# Fitting a nanobody to polynucleotide kinase

How can a binder cover greasy side chains while also satisfying the polar and charged groups between them? This largely helical site on polynucleotide kinase poses that problem, mixing leucines and aromatic rings with asparagines and lysines. Structures and binding outcomes here are a prediction model's estimates, presumably sensible but never measured.

Target sequence: MKNILVENLNLKLKEGHAVCFDFDGVIHKYSKGWQDGSIYDEYNKEIINLMCFLQKAGIPIFICSTREPMQIISWWNKQGFWCEAVSISNDKTFWNDLNCIGVTNRKLPAQLYIDDRAYNYSEQTMKEIILDLSVKE

Starting nanobody: EVQLQESGGGLVQAGGSLRLSCAASGRTDDVNYVGWFRQAPGKEREFVAEIFLFLGFAYYADSVKGRFTISRDNAKNTVYLQMNSLKPEDTAVYYCAAPTIFTRGFAYWGQGTQVTVSS

Computed backbone of the complex, before any changes:
């Protein structure tokens, strides 16, 4: 079923195709980096709002992180957000559920990955990538 | 937690205009979008328009598209519904409603404001 918000706003994103969010540095502010492995910081409200909007627009949402999925699930569900988070079972090769947030430590297919440590690679961005890899001046 | 109050309803002639306001109070930082609904006597409540406060994206029911405009003033925690080219069939009680990032759908509702469009 097409989501009328997506059609109305002419979004580039395709309904039914997942968007993946990183956890630390994206959903979780992670302002002090690694400490003791705990989830110690605030969540990023603008990211939470985006996740909610995209899911309402018919776009499945999952979190991909190197953390144990149950740590993130427990944290998410304690926040009391609009839907629960669940682990994506190992036999699933993609995420298409619109009633919950999936959580995994596998890089599953997504039409977009939202990550604070990523580049949007293209022939046009290659020079930016090389520049950012340069030794600090 | 969140309280919503509509205003701006009234009596207007067909072809006229009216602007409704929905003022939010309480824990307004948690409100992520606001919708307008209407209910005519003897009919079920129907969706009119909604706006996603974070990005300002708006959506309209087909019956009001092109005539109604939803907008927001985040500084005043207020959402507006500008209703132009009003028709007698727009006569209804208009409600604003809001979910939050903590609710499953439209959990908070105003008490409604009457809009009457005469021939």
């Amino acid at each position: 079923m097409k989501n009328i918000l997506v059609e109305n706003l002419n979004l580039k994103l395709k309904e039914g195709h997942a968007v993946c969010f990183d956890f630390d540095g994206v959903i979780h502010k992670y302002s002090k980096g690694w400490q003791d492995g705990s989830i110690y910081d605030e969540y990023n409200k603008e990211i939470i709002n985006l996740m909610c909007f995209l899911q309402k627009a018919g776009i499945p949402i999952f979190i991909c992180s190197t953390r144990e999925p149950m740590q993130i699930i427990s944290w998410w569900n304690k926040q009391g957000f609009w839907c629960e988070a669940v682990s994506i079972s190992n036999d699933k090769t993609f995420w298409n559920d619109l009633n919950c947030i999936g959580v995994t430590n596998r890089k599953l297919p997504a039409q977009l990955y939202i990550d604070d440590r990523a580049y949007n690679y293209s022939e046009q961005t290659m020079k930016e990538i090389i520049l950012d890899l340069s030794v600090k001046e | 937690e969140v309280q919503l109050q509509e205003s701006g309803g009234g009596l207007v002639q067909a072809g006229g205009s009216l602007r409704l306001s929905c003022a939010a109070s309480g824990r307004t930082d948690d409100v992520n979008y606001v919708g307008w609904f209407r209910q005519a006597p003897g009919k079920e409540r129907e969706f009119v328009a909604e706006i996603f406060l974070f990005l300002g994206f708006a959506y309209y029911a087909d019956s009001v598209k092109g005539r109604f405009t939803i907008s927001r003033d985040n500084a005043k925690n207020t959402v507006y519904l500008q209703m132009n080219s009003l028709k007698p069939e727009d006569t209804a009680v208009y409600y604003c409603a809001a979910p939050t990032i903590f609710t499953r759908g439209f959990a908070y509702w105003g008490q409604g404001t009457q809009v009457t469009v005469s021939s």

Numbering runs sequentially along each chain, without an antibody scheme. Every swap alters the binder's working design, the best so far, in its binding loops (CDR1 to CDR3).

## 1. p.Thr100Ile and p.Ile101Val

What does a greasier CDR3 residue beside a shortened one do?

Result: Computed binding falls sharply, and the pair is dropped. Binder Ile101 originally nestles against target Ile48, Asn49 and Phe81 and shares a backbone hydrogen bond with Trp82, while binder Thr100 has no lasting partner. The candidate cannot be placed reliably, and neither swap can be singled out.

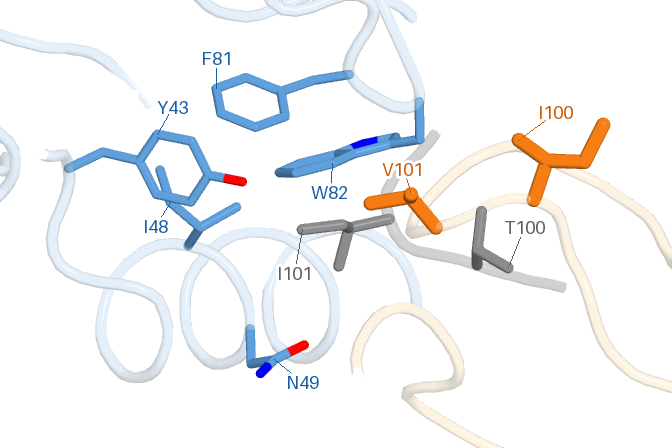
Swaps p.Thr100Ile and p.Ile101Val overlaid on the earlier pose, with old side chains gray, new ones orange, and target residues, including Ile48, Asn49 and Phe81, blue. The close-ups each come from a single predicted structure, whose polar contacts are dashed; some don't hold up in repeat predictions, and the text doesn't count them.

## 2. p.Phe54Pro and p.Thr103Gly

How does rigid proline in CDR2 combine with flexible glycine in CDR3?

Result: The candidate greatly underperforms in silico and is discarded, its placement uncertain. Binder Phe54 has no stable contact and Thr103 only grazes target Trp82, so altered loop shape is a plausible cause.

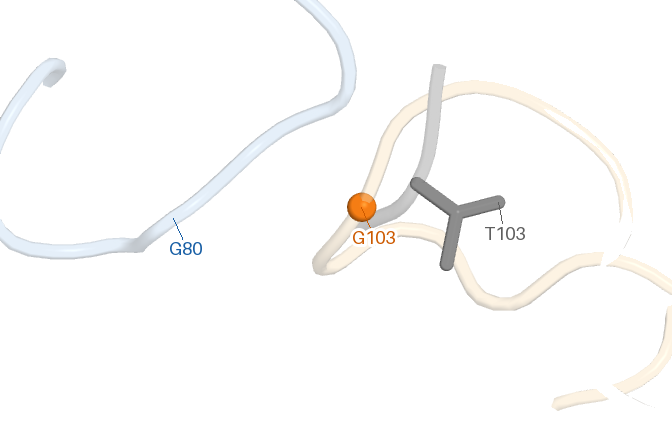
Swap p.Thr103Gly beside target Gly80.

## 3. p.Phe52Tyr

What if this CDR2 ring gains a hydroxyl?

Result: Computed binding goes down, so phenylalanine stays. Binder Phe52 rests against target Asn49 and Phe53, whereas tyrosine keeps only Phe53. The binder shifts, and its Glu50 loses a salt bridge to target Lys56, suggesting that the hydroxyl fits poorly in this setting.

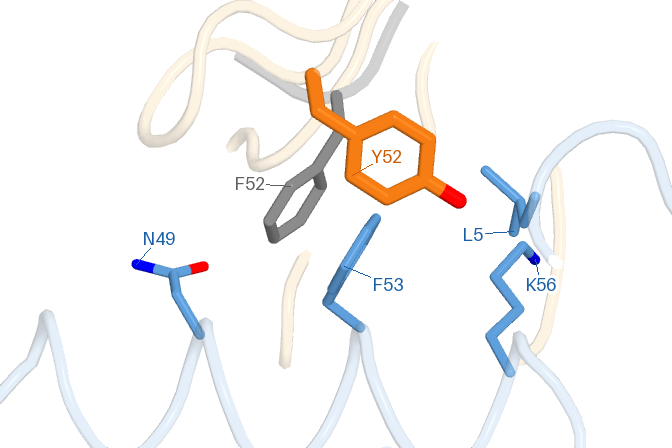
Swap p.Phe52Tyr with target Leu5, Asn49, Phe53 and Lys56.

## 4. p.Phe52Tyr and p.Thr100Asn

And if that tyrosine comes with an asparagine in CDR3?

Result: By the model, this candidate is far less likely to bind, and it is set aside. No dependable arrangement replaces binder Phe52's fit against target Asn49 and Phe53. Binder Thr100 lacks a steady contact, so it may matter through loop shape.

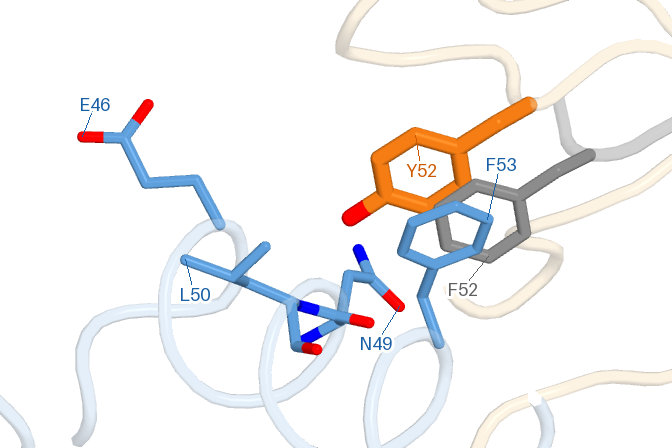
Swap p.Phe52Tyr among target Glu46, Asn49, Leu50 and Phe53.

## 5. p.Ile101Thr and p.Thr103Ser

How does CDR3 respond to smaller, polar side chains?

Result: Computed binding drops steeply, and neither swap is kept. The new contacts are uncertain. Threonine probably covers target Ile48 and Phe81 less well than isoleucine, although the serine may also contribute.

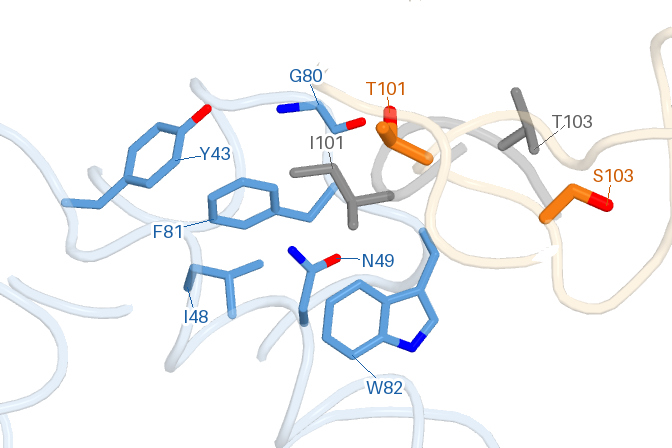
Swaps p.Ile101Thr and p.Thr103Ser overlaid on the earlier pose, near target Ile48, Phe81 and Trp82.

## 6. p.Phe52Met and p.Arg104Gly

What follows when CDR2 trades a ring for a flexible chain and CDR3 sheds a charge?

Result: The candidate underperforms in silico and is dropped. The binder moves, and its Met52 retains target Phe53 but loses Asn49. Binder Arg104 brushes target Trp82 and Glu84; glycine brushes only Trp82. Either loss could matter.

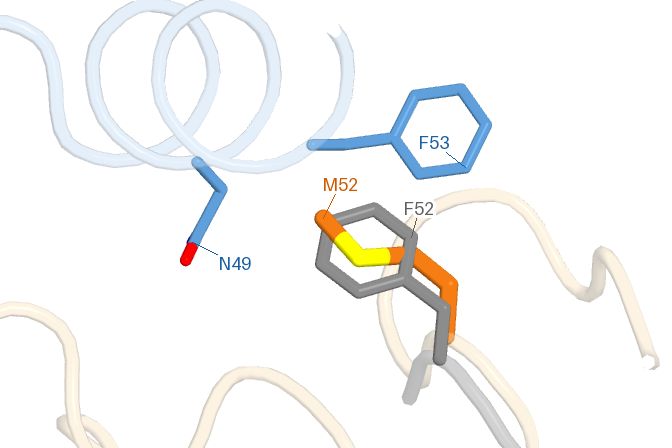
Swap p.Phe52Met with target Asn49 and Phe53.

## 7. p.Tyr33Pro and p.Phe52Leu

What if CDR1 and CDR2 each exchange an aromatic residue for an aliphatic one?

Result: Binding becomes much less likely, by the model, and the working design stands. Binder Tyr33 originally leans on target Lys56, and binder Phe52 on target Asn49 and Phe53. No trustworthy placement emerges, perhaps because both broad surfaces are gone.

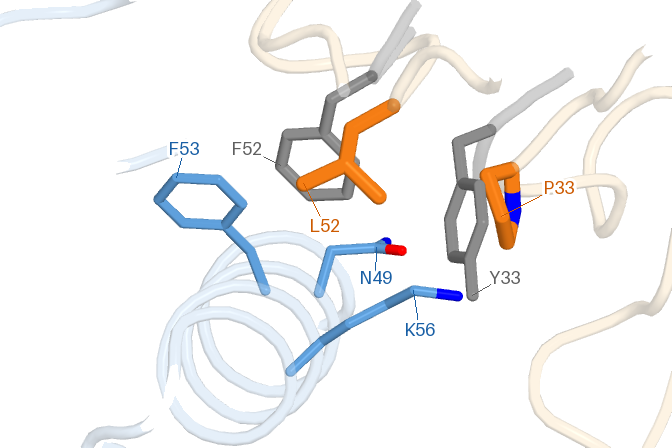
Swaps p.Tyr33Pro and p.Phe52Leu with target Asn49, Phe53 and Lys56.

## 8. p.Arg104Lys

Does the kind of positive side chain in CDR3 matter?

Result: Computed binding is essentially unchanged, and arginine remains. Lysine still skims target Trp82 but misses Glu84, suggesting that this faint contact adds little.

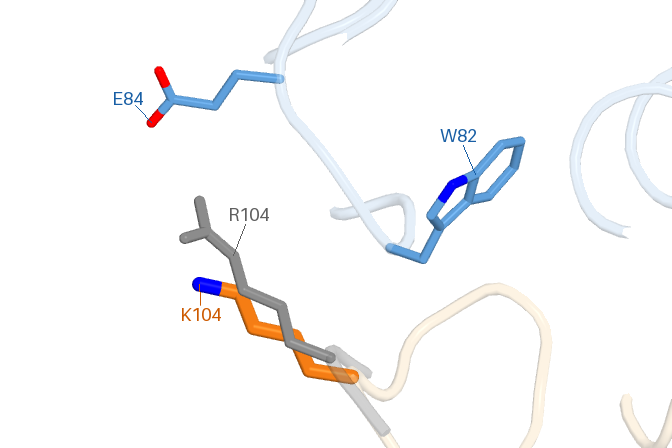
Swap p.Arg104Lys near target Trp82 and Glu84.

## 9. p.Tyr33Glu and p.Ile101Asn

How do an acid in CDR1 and an amide in CDR3 fare?

Result: The pair underperforms in silico and is left behind. Glutamate could in principle attract target Lys56, but the predicted complex is too uncertain to tell. Losing tyrosine's contact with that lysine, or isoleucine's with target Ile48 and Phe81, may be responsible.

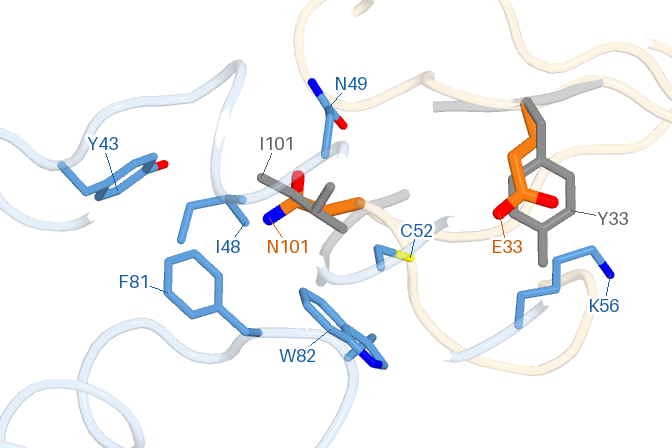
Swaps p.Tyr33Glu and p.Ile101Asn overlaid on the earlier pose, near target Ile48, Lys56 and Phe81.

## 10. p.Phe54Met

What does methionine do in place of this CDR2 ring?

Result: Computed binding goes up, making this the working design. Where binder Phe54 has no lasting partner, methionine lies against target Glu46 and Leu50, plausibly because it can bend to fit. Elsewhere, binder Phe47 and Glu50 reach target Met1 and Leu5 respectively, and binder Lys65 hydrogen-bonds to target Asn8.

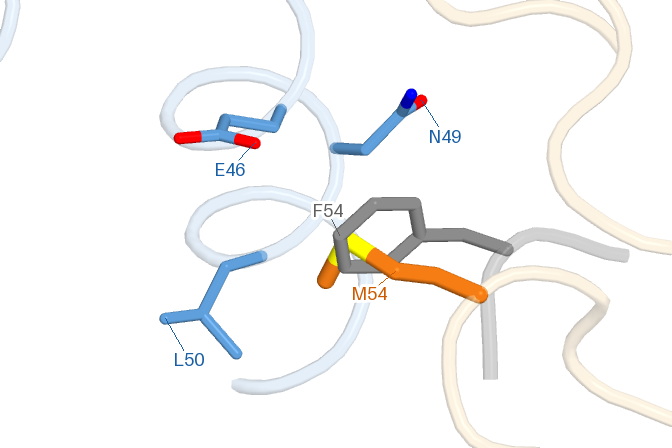
Swap p.Phe54Met with target Glu46, Asn49 and Leu50.

## 11. p.Asn32Tyr

What happens when a small CDR1 amide becomes a large ring?

Result: The candidate is far less likely to bind, by the model, so asparagine stays. Binder Asn32 lightly touches target Asn49 and Cys52. With tyrosine the binder finds no convincing position, possibly through crowding.

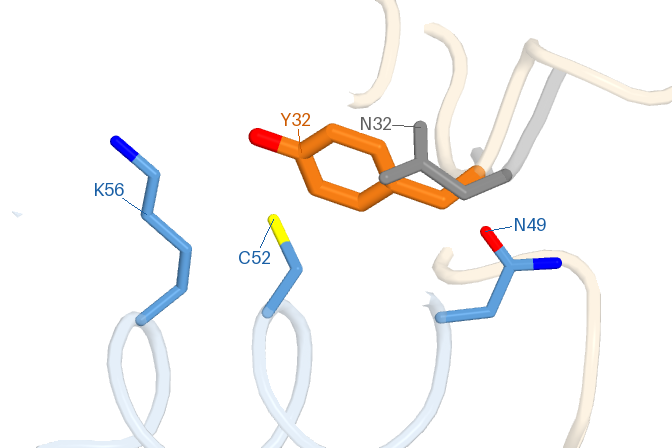
Swap p.Asn32Tyr near target Asn49, Cys52 and Lys56.

## 12. p.Phe52Tyr and p.Arg104Lys

How do these CDR2 and CDR3 swaps behave together, with binder Met54 present?

Result: The candidate outperforms the working design in silico and replaces it. Binder Phe52 by now contacts only target Phe53; tyrosine adds packing and a hydrogen bond with target Asn49. Lysine gives up arginine's current hydrogen bond to the target Trp82 backbone, merely grazing that residue. The recent contacts with target Leu5 and Asn8 disappear, as does binder Ile101's with target Phe81.

Tyrosine's value thus appears to depend on its surroundings, perhaps Met54, though its share cannot be separated from lysine's.

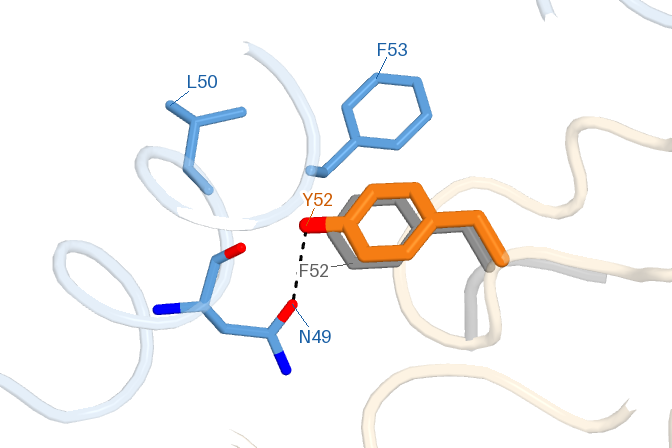
Swap p.Phe52Tyr with target Asn49, Leu50 and Phe53.

## 13. p.Gly56Asn

What if this CDR2 glycine acquires a side chain?

Result: Computed binding plunges, and glycine is retained. Neither residue steadily touches the target, but the hydrogen bond from binder Tyr52 to target Asn49 gives way to one from binder Asn32. Glycine may permit a turn that positions the tyrosine.

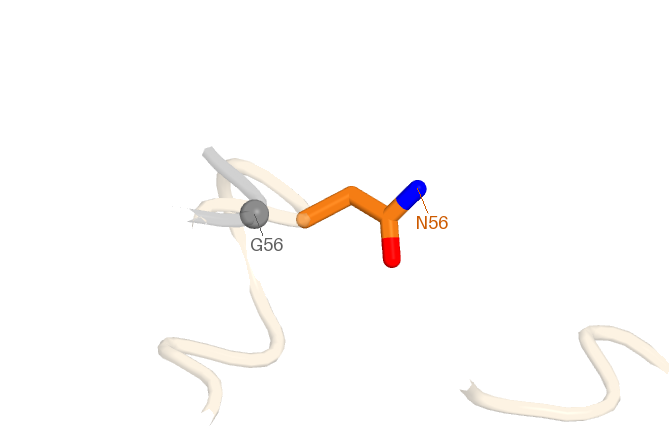
Swap p.Gly56Asn, with no target residue near enough to draw.

## 14. p.Pro99Gln and p.Phe106Tyr

What do polar groups at both ends of CDR3 do?

Result: By the model, the candidate is far more likely to bind, and both swaps carry forward. Unlike proline, glutamine just reaches target Lys56, which either ring at binder position 106 only brushes. Binder Phe57 loses target Leu11. These contacts do not explain so large a gain; a better-settled loop is one possibility.

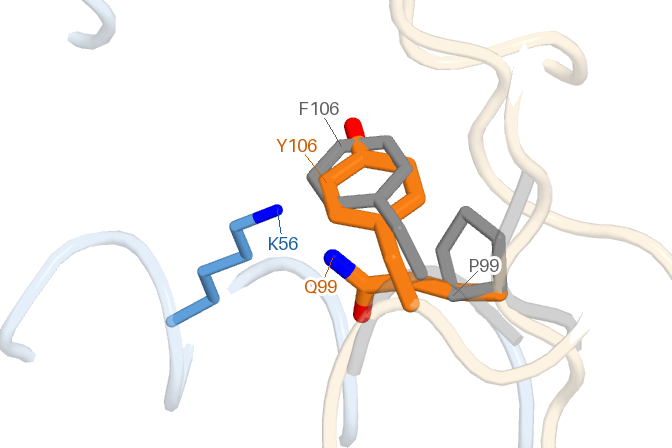
Swaps p.Pro99Gln and p.Phe106Tyr around target Lys56.

## 15. p.Phe102Leu and p.Tyr106His

How do smaller replacements for two CDR3 aromatics compare?

Result: They underperform heavily in silico and are not adopted. Leucine, like phenylalanine, sits against target Phe81, while histidine loses tyrosine's faint touch on target Lys56. Such modest changes leave the drop largely unexplained.

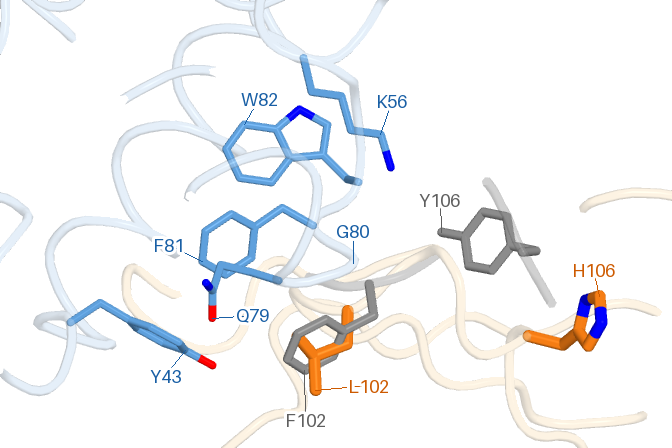
Swaps p.Phe102Leu and p.Tyr106His near target Lys56, Phe81 and Trp82.

## What does this target want from a binder?

Candidate 14 is the best overall and far outperforms the start in silico. It carries p.Phe52Tyr, p.Phe54Met, p.Pro99Gln, p.Arg104Lys and p.Phe106Tyr, and its interface is confidently predicted.

Final nanobody: EVQLQESGGGLVQAGGSLRLSCAASGRTDDVNYVGWFRQAPGKEREFVAEIYLMLGFAYYADSVKGRFTISRDNAKNTVYLQMNSLKPEDTAVYYCAAQTIFTKGYAYWGQGTQVTVSS

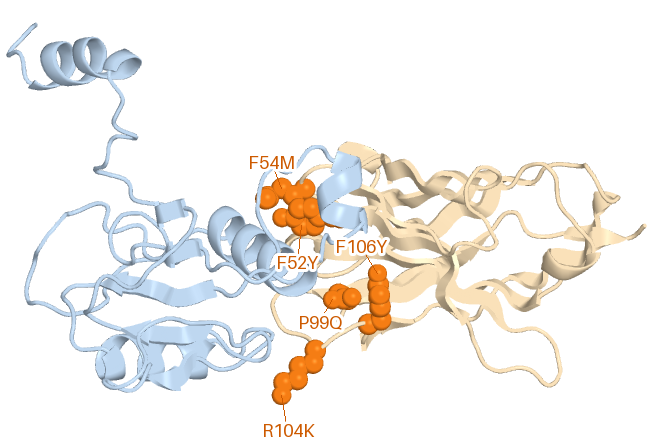
The final complex, with the target pale blue, the binder pale orange and changed side chains as orange spheres.

The predictions favor nonpolar packing supported by polar partners. In CDR2, flexible Met54 covers target Glu46, Asn49 and Leu50. Binder Tyr52, favored only alongside Met54 and Lys104, meets target Phe53 and hydrogen-bonds to Asn49. The binder's Phe57 and Tyr59 rings cover target Leu9, Phe53 and Ile4.

In CDR3, hydrophobic Ile101 fits target Ile48 and Asn49 and bonds backbone to backbone with Trp82, while binder Phe102 and Lys104 rest on target Phe81 and Trp82. The binder's acidic Asp30 and Glu50 pair with target Lys45 and Lys56, the latter also flanked by binder Tyr33.

The predictions also favor keeping binder Gln99 and Tyr106 together, despite their scant contact. They disfavor enlarging binder Asn32 or Gly56 and, on the evidence of paired swaps only, replacing Tyr33, Thr100, Phe102 or Thr103, or making Ile101 smaller or polar.